The target is a DUF2141 domain-containing protein from Sphingomonadales, possibly a single domain of it.

Target sequence: MKRVAAFALLTLLVGAAPPPEGVLTMHVANVRNAKGRVHVDVCPQAKFLKEDCPWSGVAPAQAGMTTVTVRGLPAGSYAVQAFHDANANGKVDRALFGIPKEGVGFSNDAPIRMAPPKWAAAVFAFDGRAQTIALKLRYFL

Starting design, an 85-residue minibinder with four helices: SEEKKRELEAVLRFVARMVEFYGDKFPLRRDELEDFYRKFKRVVDEGGDDANEKGERLLDDLIEELKRKDPELARQIQEFFDWLR

The target's site spans strands and loops. It offers hydrophobic side chains, including L96, F97, I99, M114 and F140, alongside the positively charged R94, K101 and R113. However plausible they look, all structures and binding effects here are computed, not measured.

## Variant 1: E7W

Problem: Binder E7, in helix 1, touches target A95 and forms a salt bridge with target K101. Is binding with E7W predicted to be tighter, looser or the same?

Solution: Far looser, and no reliable binding pose emerges. Tryptophan cannot keep the charge pair, and its bulk may also interfere. The starting design remains the current lead.

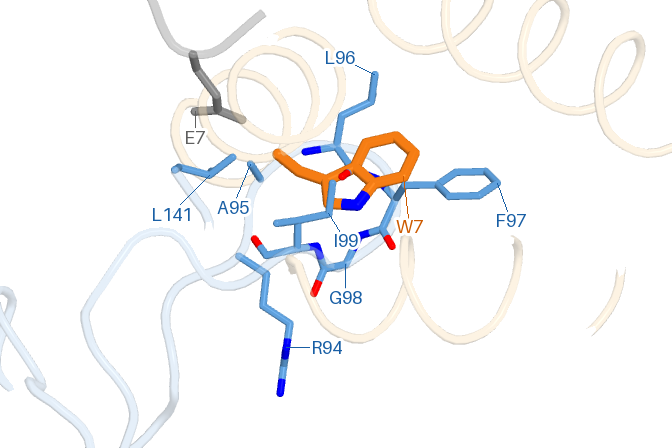
E7W laid onto the earlier pose, with the old side chain gray, the new one orange, and target residues, including A95 and I99, blue. Throughout, dashed lines are the polar contacts of just the one model drawn; the description keeps to bonds found in a majority of the models.

## Variant 2: D24N

Problem: Binder D24, in helix 1, has no lasting target contact. Does D24N enhance predicted binding?

Solution: No, it is essentially unaltered. N24 also stays off the target, which probably explains this, although binder V11 and F40 lose target L96. The substitution is dropped.

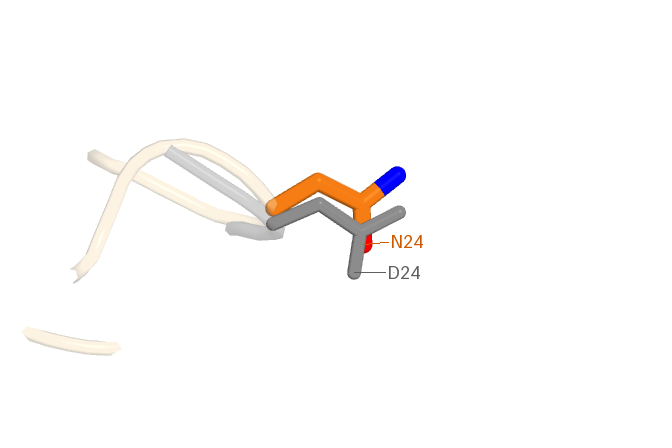
D24N, with no target residue close enough to draw.

## Variant 3: F14I, I63Y, W83L

Problem: Binder F14 meets target I99 and F140, and binder I63 meets target F97. Binder W83, in helix 4, lies against target L49, F106, I112, P116 and P117. Should we expect F14I, I63Y and W83L to boost binding?

Solution: No, expect a steep decline, with an uncertain pose. Shrinking two aromatic side chains plausibly leaves gaps, but no single substitution can be blamed. None is kept.

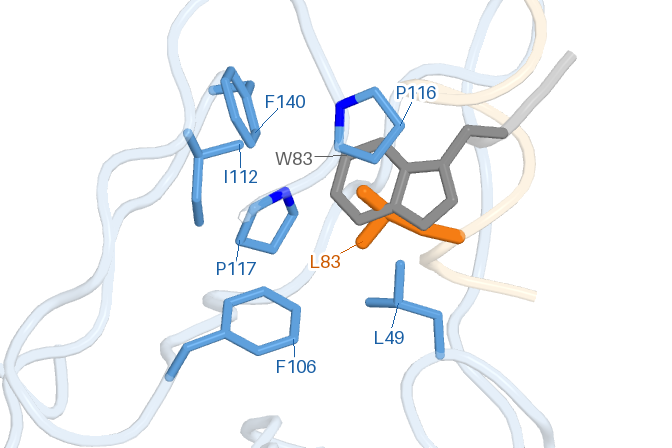
W83L among target L49, F106, I112, P116 and P117.

## Variant 4: R85W

Problem: The binder's terminal R85 rests on target F97 and hydrogen-bonds to its backbone. Is R85W predicted to bind more strongly or weakly than the current lead?

Solution: Much more weakly, with no dependable pose. A rigid ring may be unable to reproduce arginine's flexible reach. R85 stays.

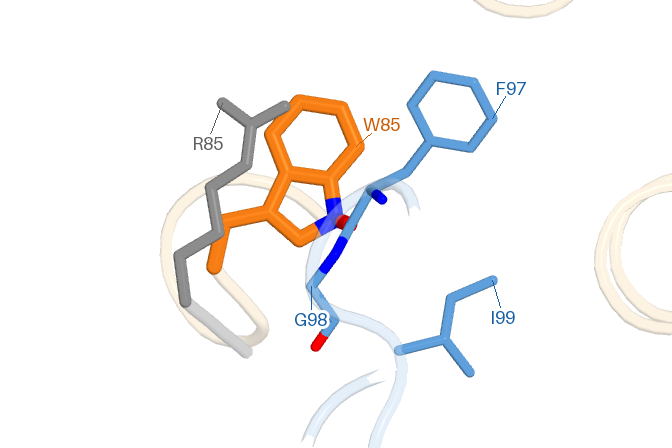
R85W beside target F97, G98 and I99.

## Variant 5: L59F

Problem: Binder L59, in helix 3, touches target L96 and F97. What is the verdict on L59F: tighter, looser or the same predicted binding?

Solution: Tighter, and this becomes the current lead. F59 touches only target F97, which binder V11 and F40 now also reach, while binder F80 loses target F140. A fuller hydrophobic enclosure of F97 likely explains the gain.

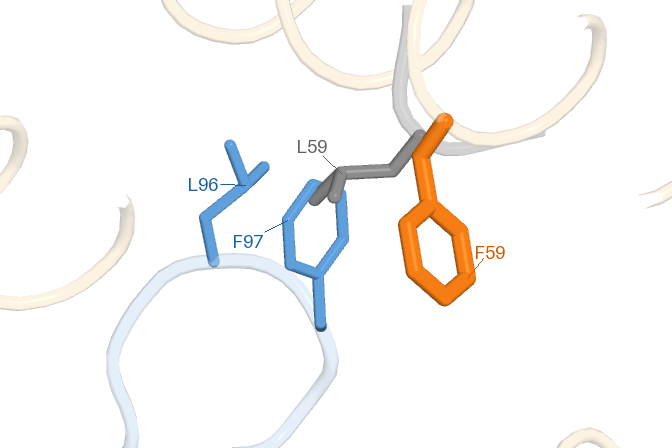
L59F beside target L96 and F97.

## Variant 6: F14Y

Problem: Binder F14, in helix 1, sits against target I99 and F140. Does F14Y enhance modelled binding?

Solution: No, it greatly reduces it, and the binder cannot be reliably placed. Tyrosine adds only a hydroxyl, suggesting that this hydrophobic spot lacks room or a partner for one. F14 stays.

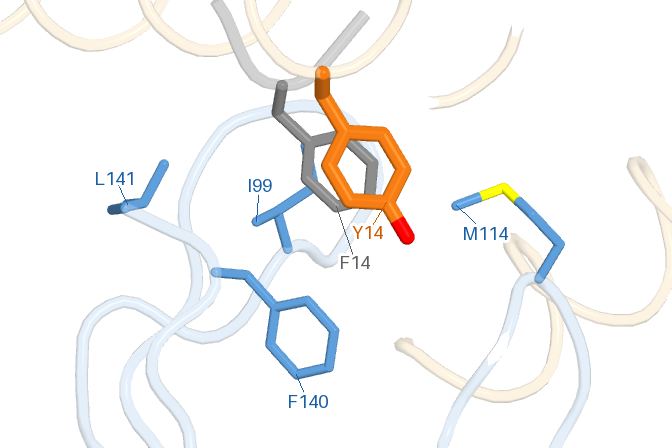
F14Y near target I99, M114 and F140.

## Variant 7: F40S, F59W, F80Y

Problem: Binder F40, in helix 2, contacts target L96 and F97, and binder F59 shares F97. Binder F80 meets target I112, M114 and A115. Should we expect a boost from F40S, F59W and F80Y?

Solution: No, expect a large decline, so none is kept. W59 and Y80 retain their partners, but S40 loses its own. Binder E56 and L84 also lose target L96 and I99, respectively. Thinner hydrophobic cover may be responsible, though the substitutions are not tested separately.

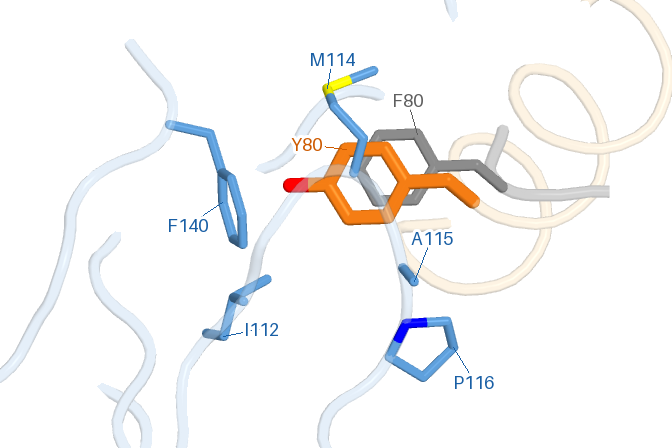
F80Y near target I112, M114 and A115.

## Variant 8: Y22M, F59I, L84H

Problem: Binder Y22 touches target M114, and binder F59 touches target F97. Binder L84 meets target I99 and P100, with a backbone hydrogen bond to target R94. Do Y22M, F59I and L84H make a stronger or weaker binder?

Solution: A far weaker one is predicted, without a trustworthy pose. Removing two phenyl rings and putting polar histidine at a hydrophobic contact could each contribute. The current lead stands.

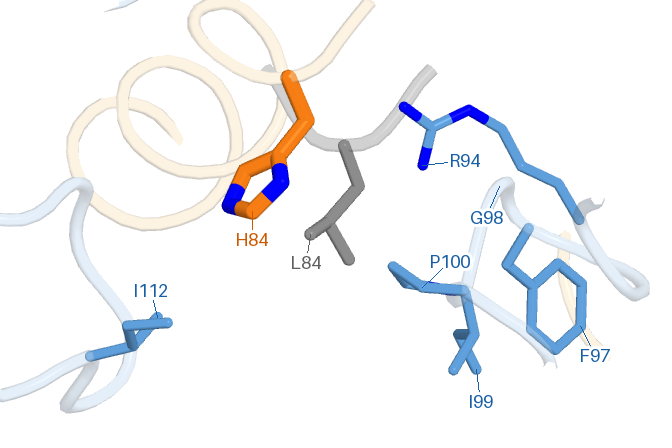
L84H laid onto the earlier pose, near target R94, I99 and P100.

## Variant 9: E56I

Problem: Binder E56, in helix 3, lies along target L96 and F97. Is predicted binding with E56I tighter, looser or the same?

Solution: Much looser, so E56 stays. I56 keeps only target L96, which binder V11 and F40 lose. Branched isoleucine may fit poorly where flexible glutamate lies comfortably, even beside hydrophobic partners.

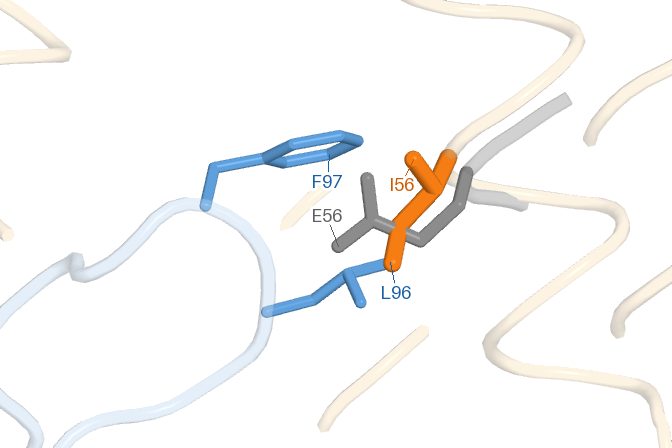
E56I beside target L96 and F97.

## Variant 10: F14Y, F40Y, L84V

Problem: Binder F14 contacts target I99 and F140, binder F40 target L96 and F97, and binder L84 target R94, I99 and P100. Do F14Y, F40Y and L84V enhance computed binding?

Solution: No, they sharply reduce it, leaving the pose uncertain, and are dropped. F14Y is damaging alone, so we learn little about the other two.

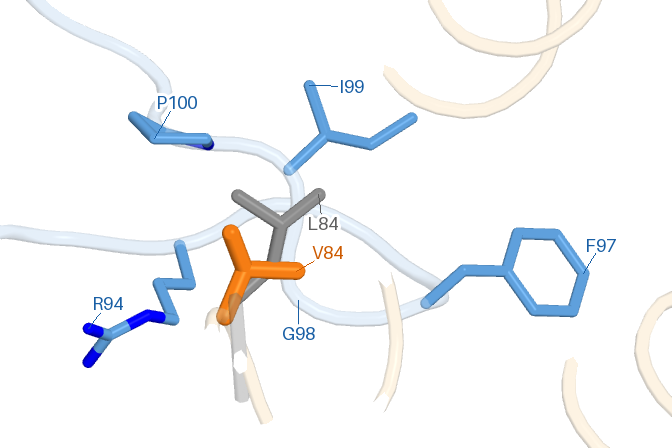
L84V near target R94, I99 and P100.

## Variant 11: N52D

Problem: Binder N52, in helix 3, touches target L96. Should we expect N52D to boost binding?

Solution: Yes, a boost is predicted, and D52 joins the current lead. It still touches target L96, so the contacts do not explain the gain.

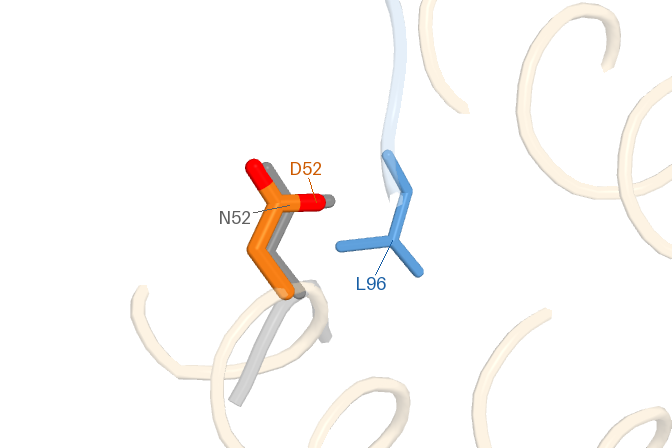
N52D beside target L96.

## Variant 12: D61E

Problem: Binder D61, in helix 3, makes no consistent target contact. Is D61E a stronger or weaker binder than the current lead?

Solution: Neither, it is predicted to be about on par. E61 keeps the charge and gains no contact, so the extra length probably matters little. D61 stays.

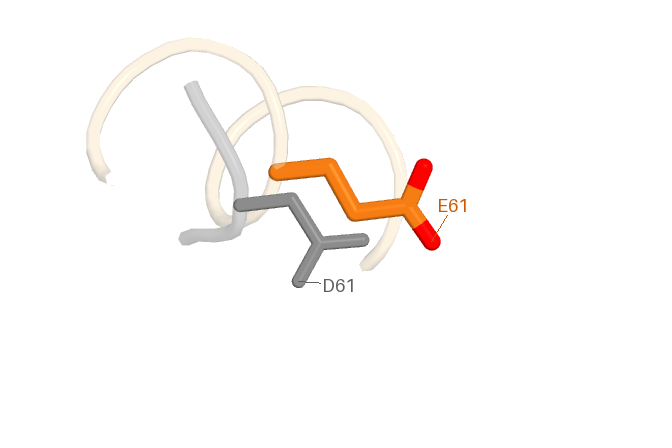
D61E, with no target residue in drawing range.

## Variant 13: R6E, R29M, Q78E

Problem: Binder R6 in helix 1, R29 in a loop and Q78 in helix 4 all lack stable target contacts. With R6E, R29M and Q78E, is predicted binding tighter, looser or the same?

Solution: Tighter, and all three enter the current lead, although none gains a contact. Elsewhere, binder F14 reaches target M114, binder Y22 hydrogen-bonds to that residue's backbone, and binder E79 meets target P116. Binder F80 and F81 lose target I112 and I99, respectively. A more negative binder may suit the site's positive charges, or may settle differently, but no single substitution earns the credit.

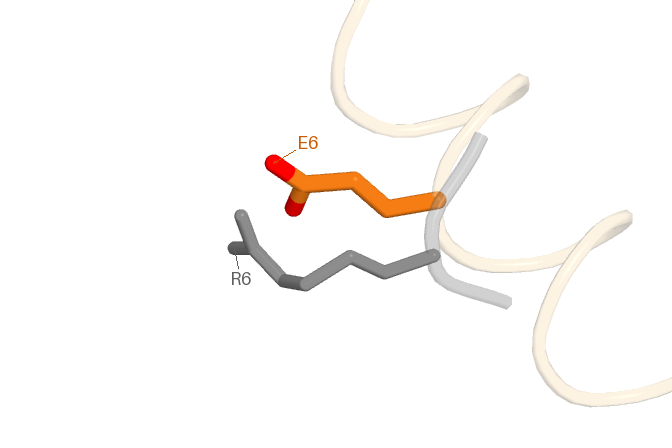
R6E, with no target residue near enough to show.

## Variant 14: F81N

Problem: Binder F81, in helix 4, leans on target F97. Does F81N enhance predicted binding?

Solution: No, it reduces it, so F81 stays. N81 hydrogen-bonds to the backbone of target G98, and packing around target L96, F97 and I99 rearranges. The new bond apparently cannot repay the lost aromatic contact.

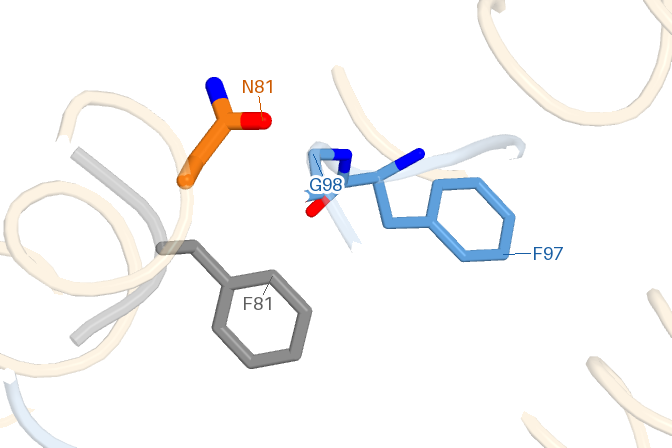
F81N beside target F97 and G98.

## Variant 15: R42E, E46A, R68E

Problem: Binder R42 and E46 in helix 2, and R68 in helix 3, have no regular target partners. Should we expect R42E, E46A and R68E to boost binding?

Solution: No, expect little change. The new residues also stay off the target, and further negative charge seems to add nothing here. None is carried forward.

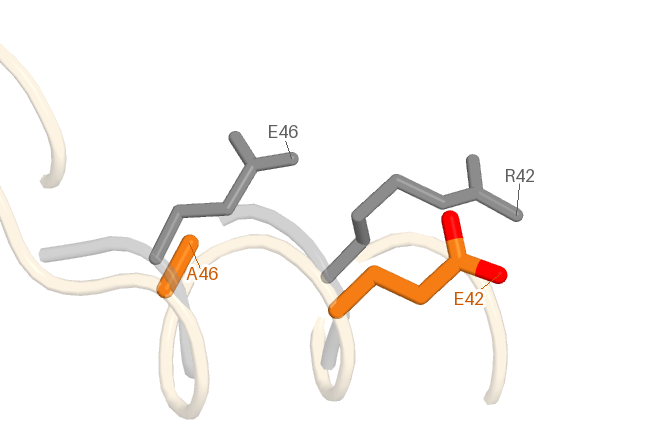
R42E and E46A, with no target residue close enough to draw.

## Variant 16: F40V, E79Y, F80N

Problem: Binder F40 touches target L96 and F97, binder E79 target P116, and binder F80 target M114, A115 and F140. Do F40V, E79Y and F80N give stronger or weaker predicted binding?

Solution: Weaker, and they are dropped. V40 only grazes target F97, Y79 keeps target P116, and N80 loses target F140. Removing both phenylalanines likely costs packing, though their shares are unknown.

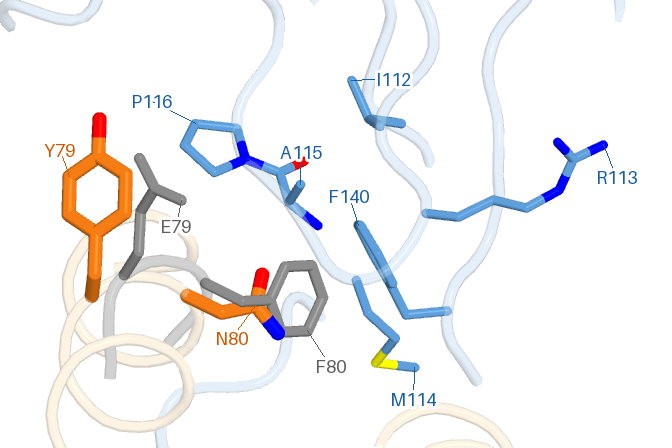
F80N and E79Y near target M114, A115, P116 and F140.

## Variant 17: F80I

Problem: Binder F80, in helix 4, spans target M114, A115 and F140. Is modelled binding with F80I tighter, looser or the same?

Solution: Looser, so F80 stays. I80 misses target F140, while binder L84 loses target I99 and binder R85 stops resting on target F97. The ring's reach seems to matter as well as its hydrophobicity.

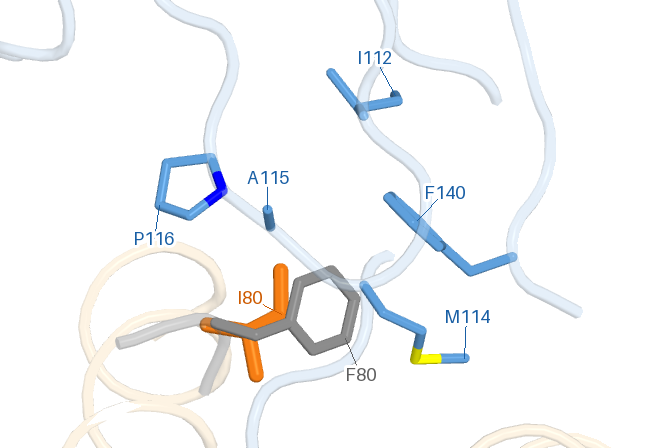
F80I near target M114, A115 and F140.

## Variant 18: D61E

Problem: Binder D61 still has no lasting target contact. Does D61E enhance predicted binding in the current lead?

Solution: No, it is again about unaltered, probably because E61 also remains outside the interface. D61 stays.

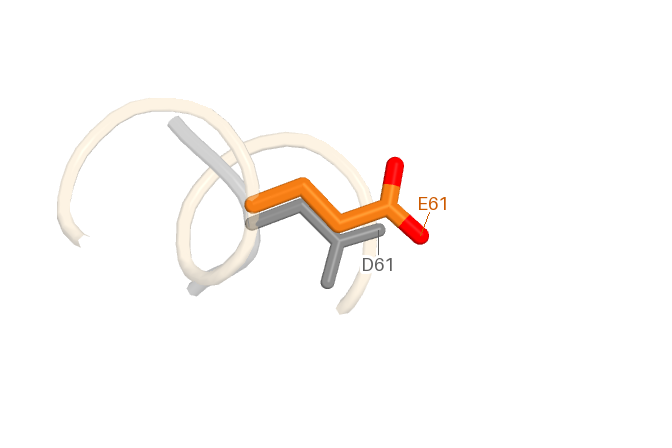
D61E, with no target residue near enough to show.

## Variant 19: D52Y

Problem: Binder D52 touches target L96. Should we expect D52Y to boost binding?

Solution: No, expect about the same, and D52 stays. Y52 keeps target L96, while binder E56 loses target F97. Since neutral tyrosine matches aspartate, charge alone is unlikely to explain this position's preferences.

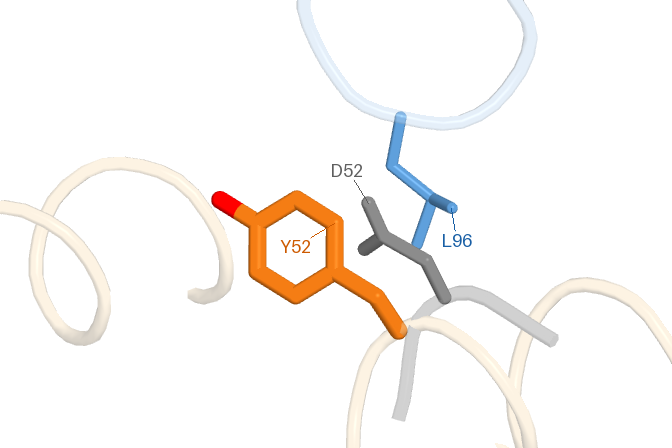
D52Y beside target L96.

## What the target wants

The best design carries R6E, R29M, N52D, L59F and Q78E. It is predicted to bind far better than the start, with a confidently modelled interface.

Final sequence: SEEKKEELEAVLRFVARMVEFYGDKFPLMRDELEDFYRKFKRVVDEGGDDADEKGERLFDDLIEELKRKDPELARQIEEFFDWLR

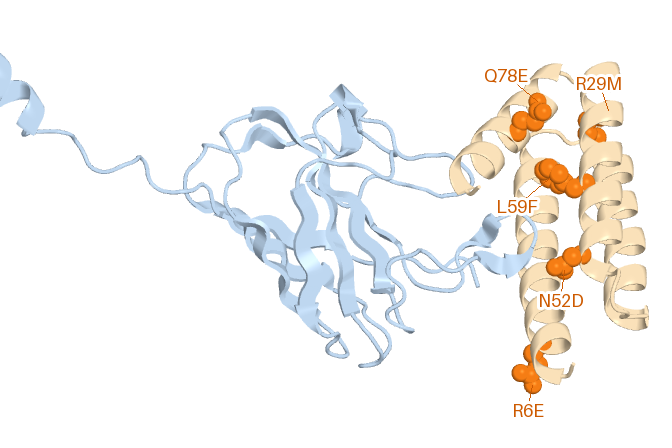
The final complex, with the target pale blue, the binder pale orange and the substituted side chains as orange spheres.

The predictions favor an aromatic enclosure of target F97, with phenylalanine at binder positions 40, 59 and 81. They also favor phenylalanine at binder 14 and 80, against target M114 and F140. Binder W83 and L84 extend the hydrophobic surface, although they, like F40, are changed only in combinations.

Around this core, the predictions favor binder E7 paired with target K101, and the long, flexible binder E56 and R85 beside target F97. Binder position 52 accepts aspartate or tyrosine, and substitutions away from the interface help in one combination but otherwise change little. The predictions argue against shrinking the interface aromatics, adding a hydroxyl at binder 14, or trading the charged residues at binder 7, 56 and 85 for hydrophobic ones.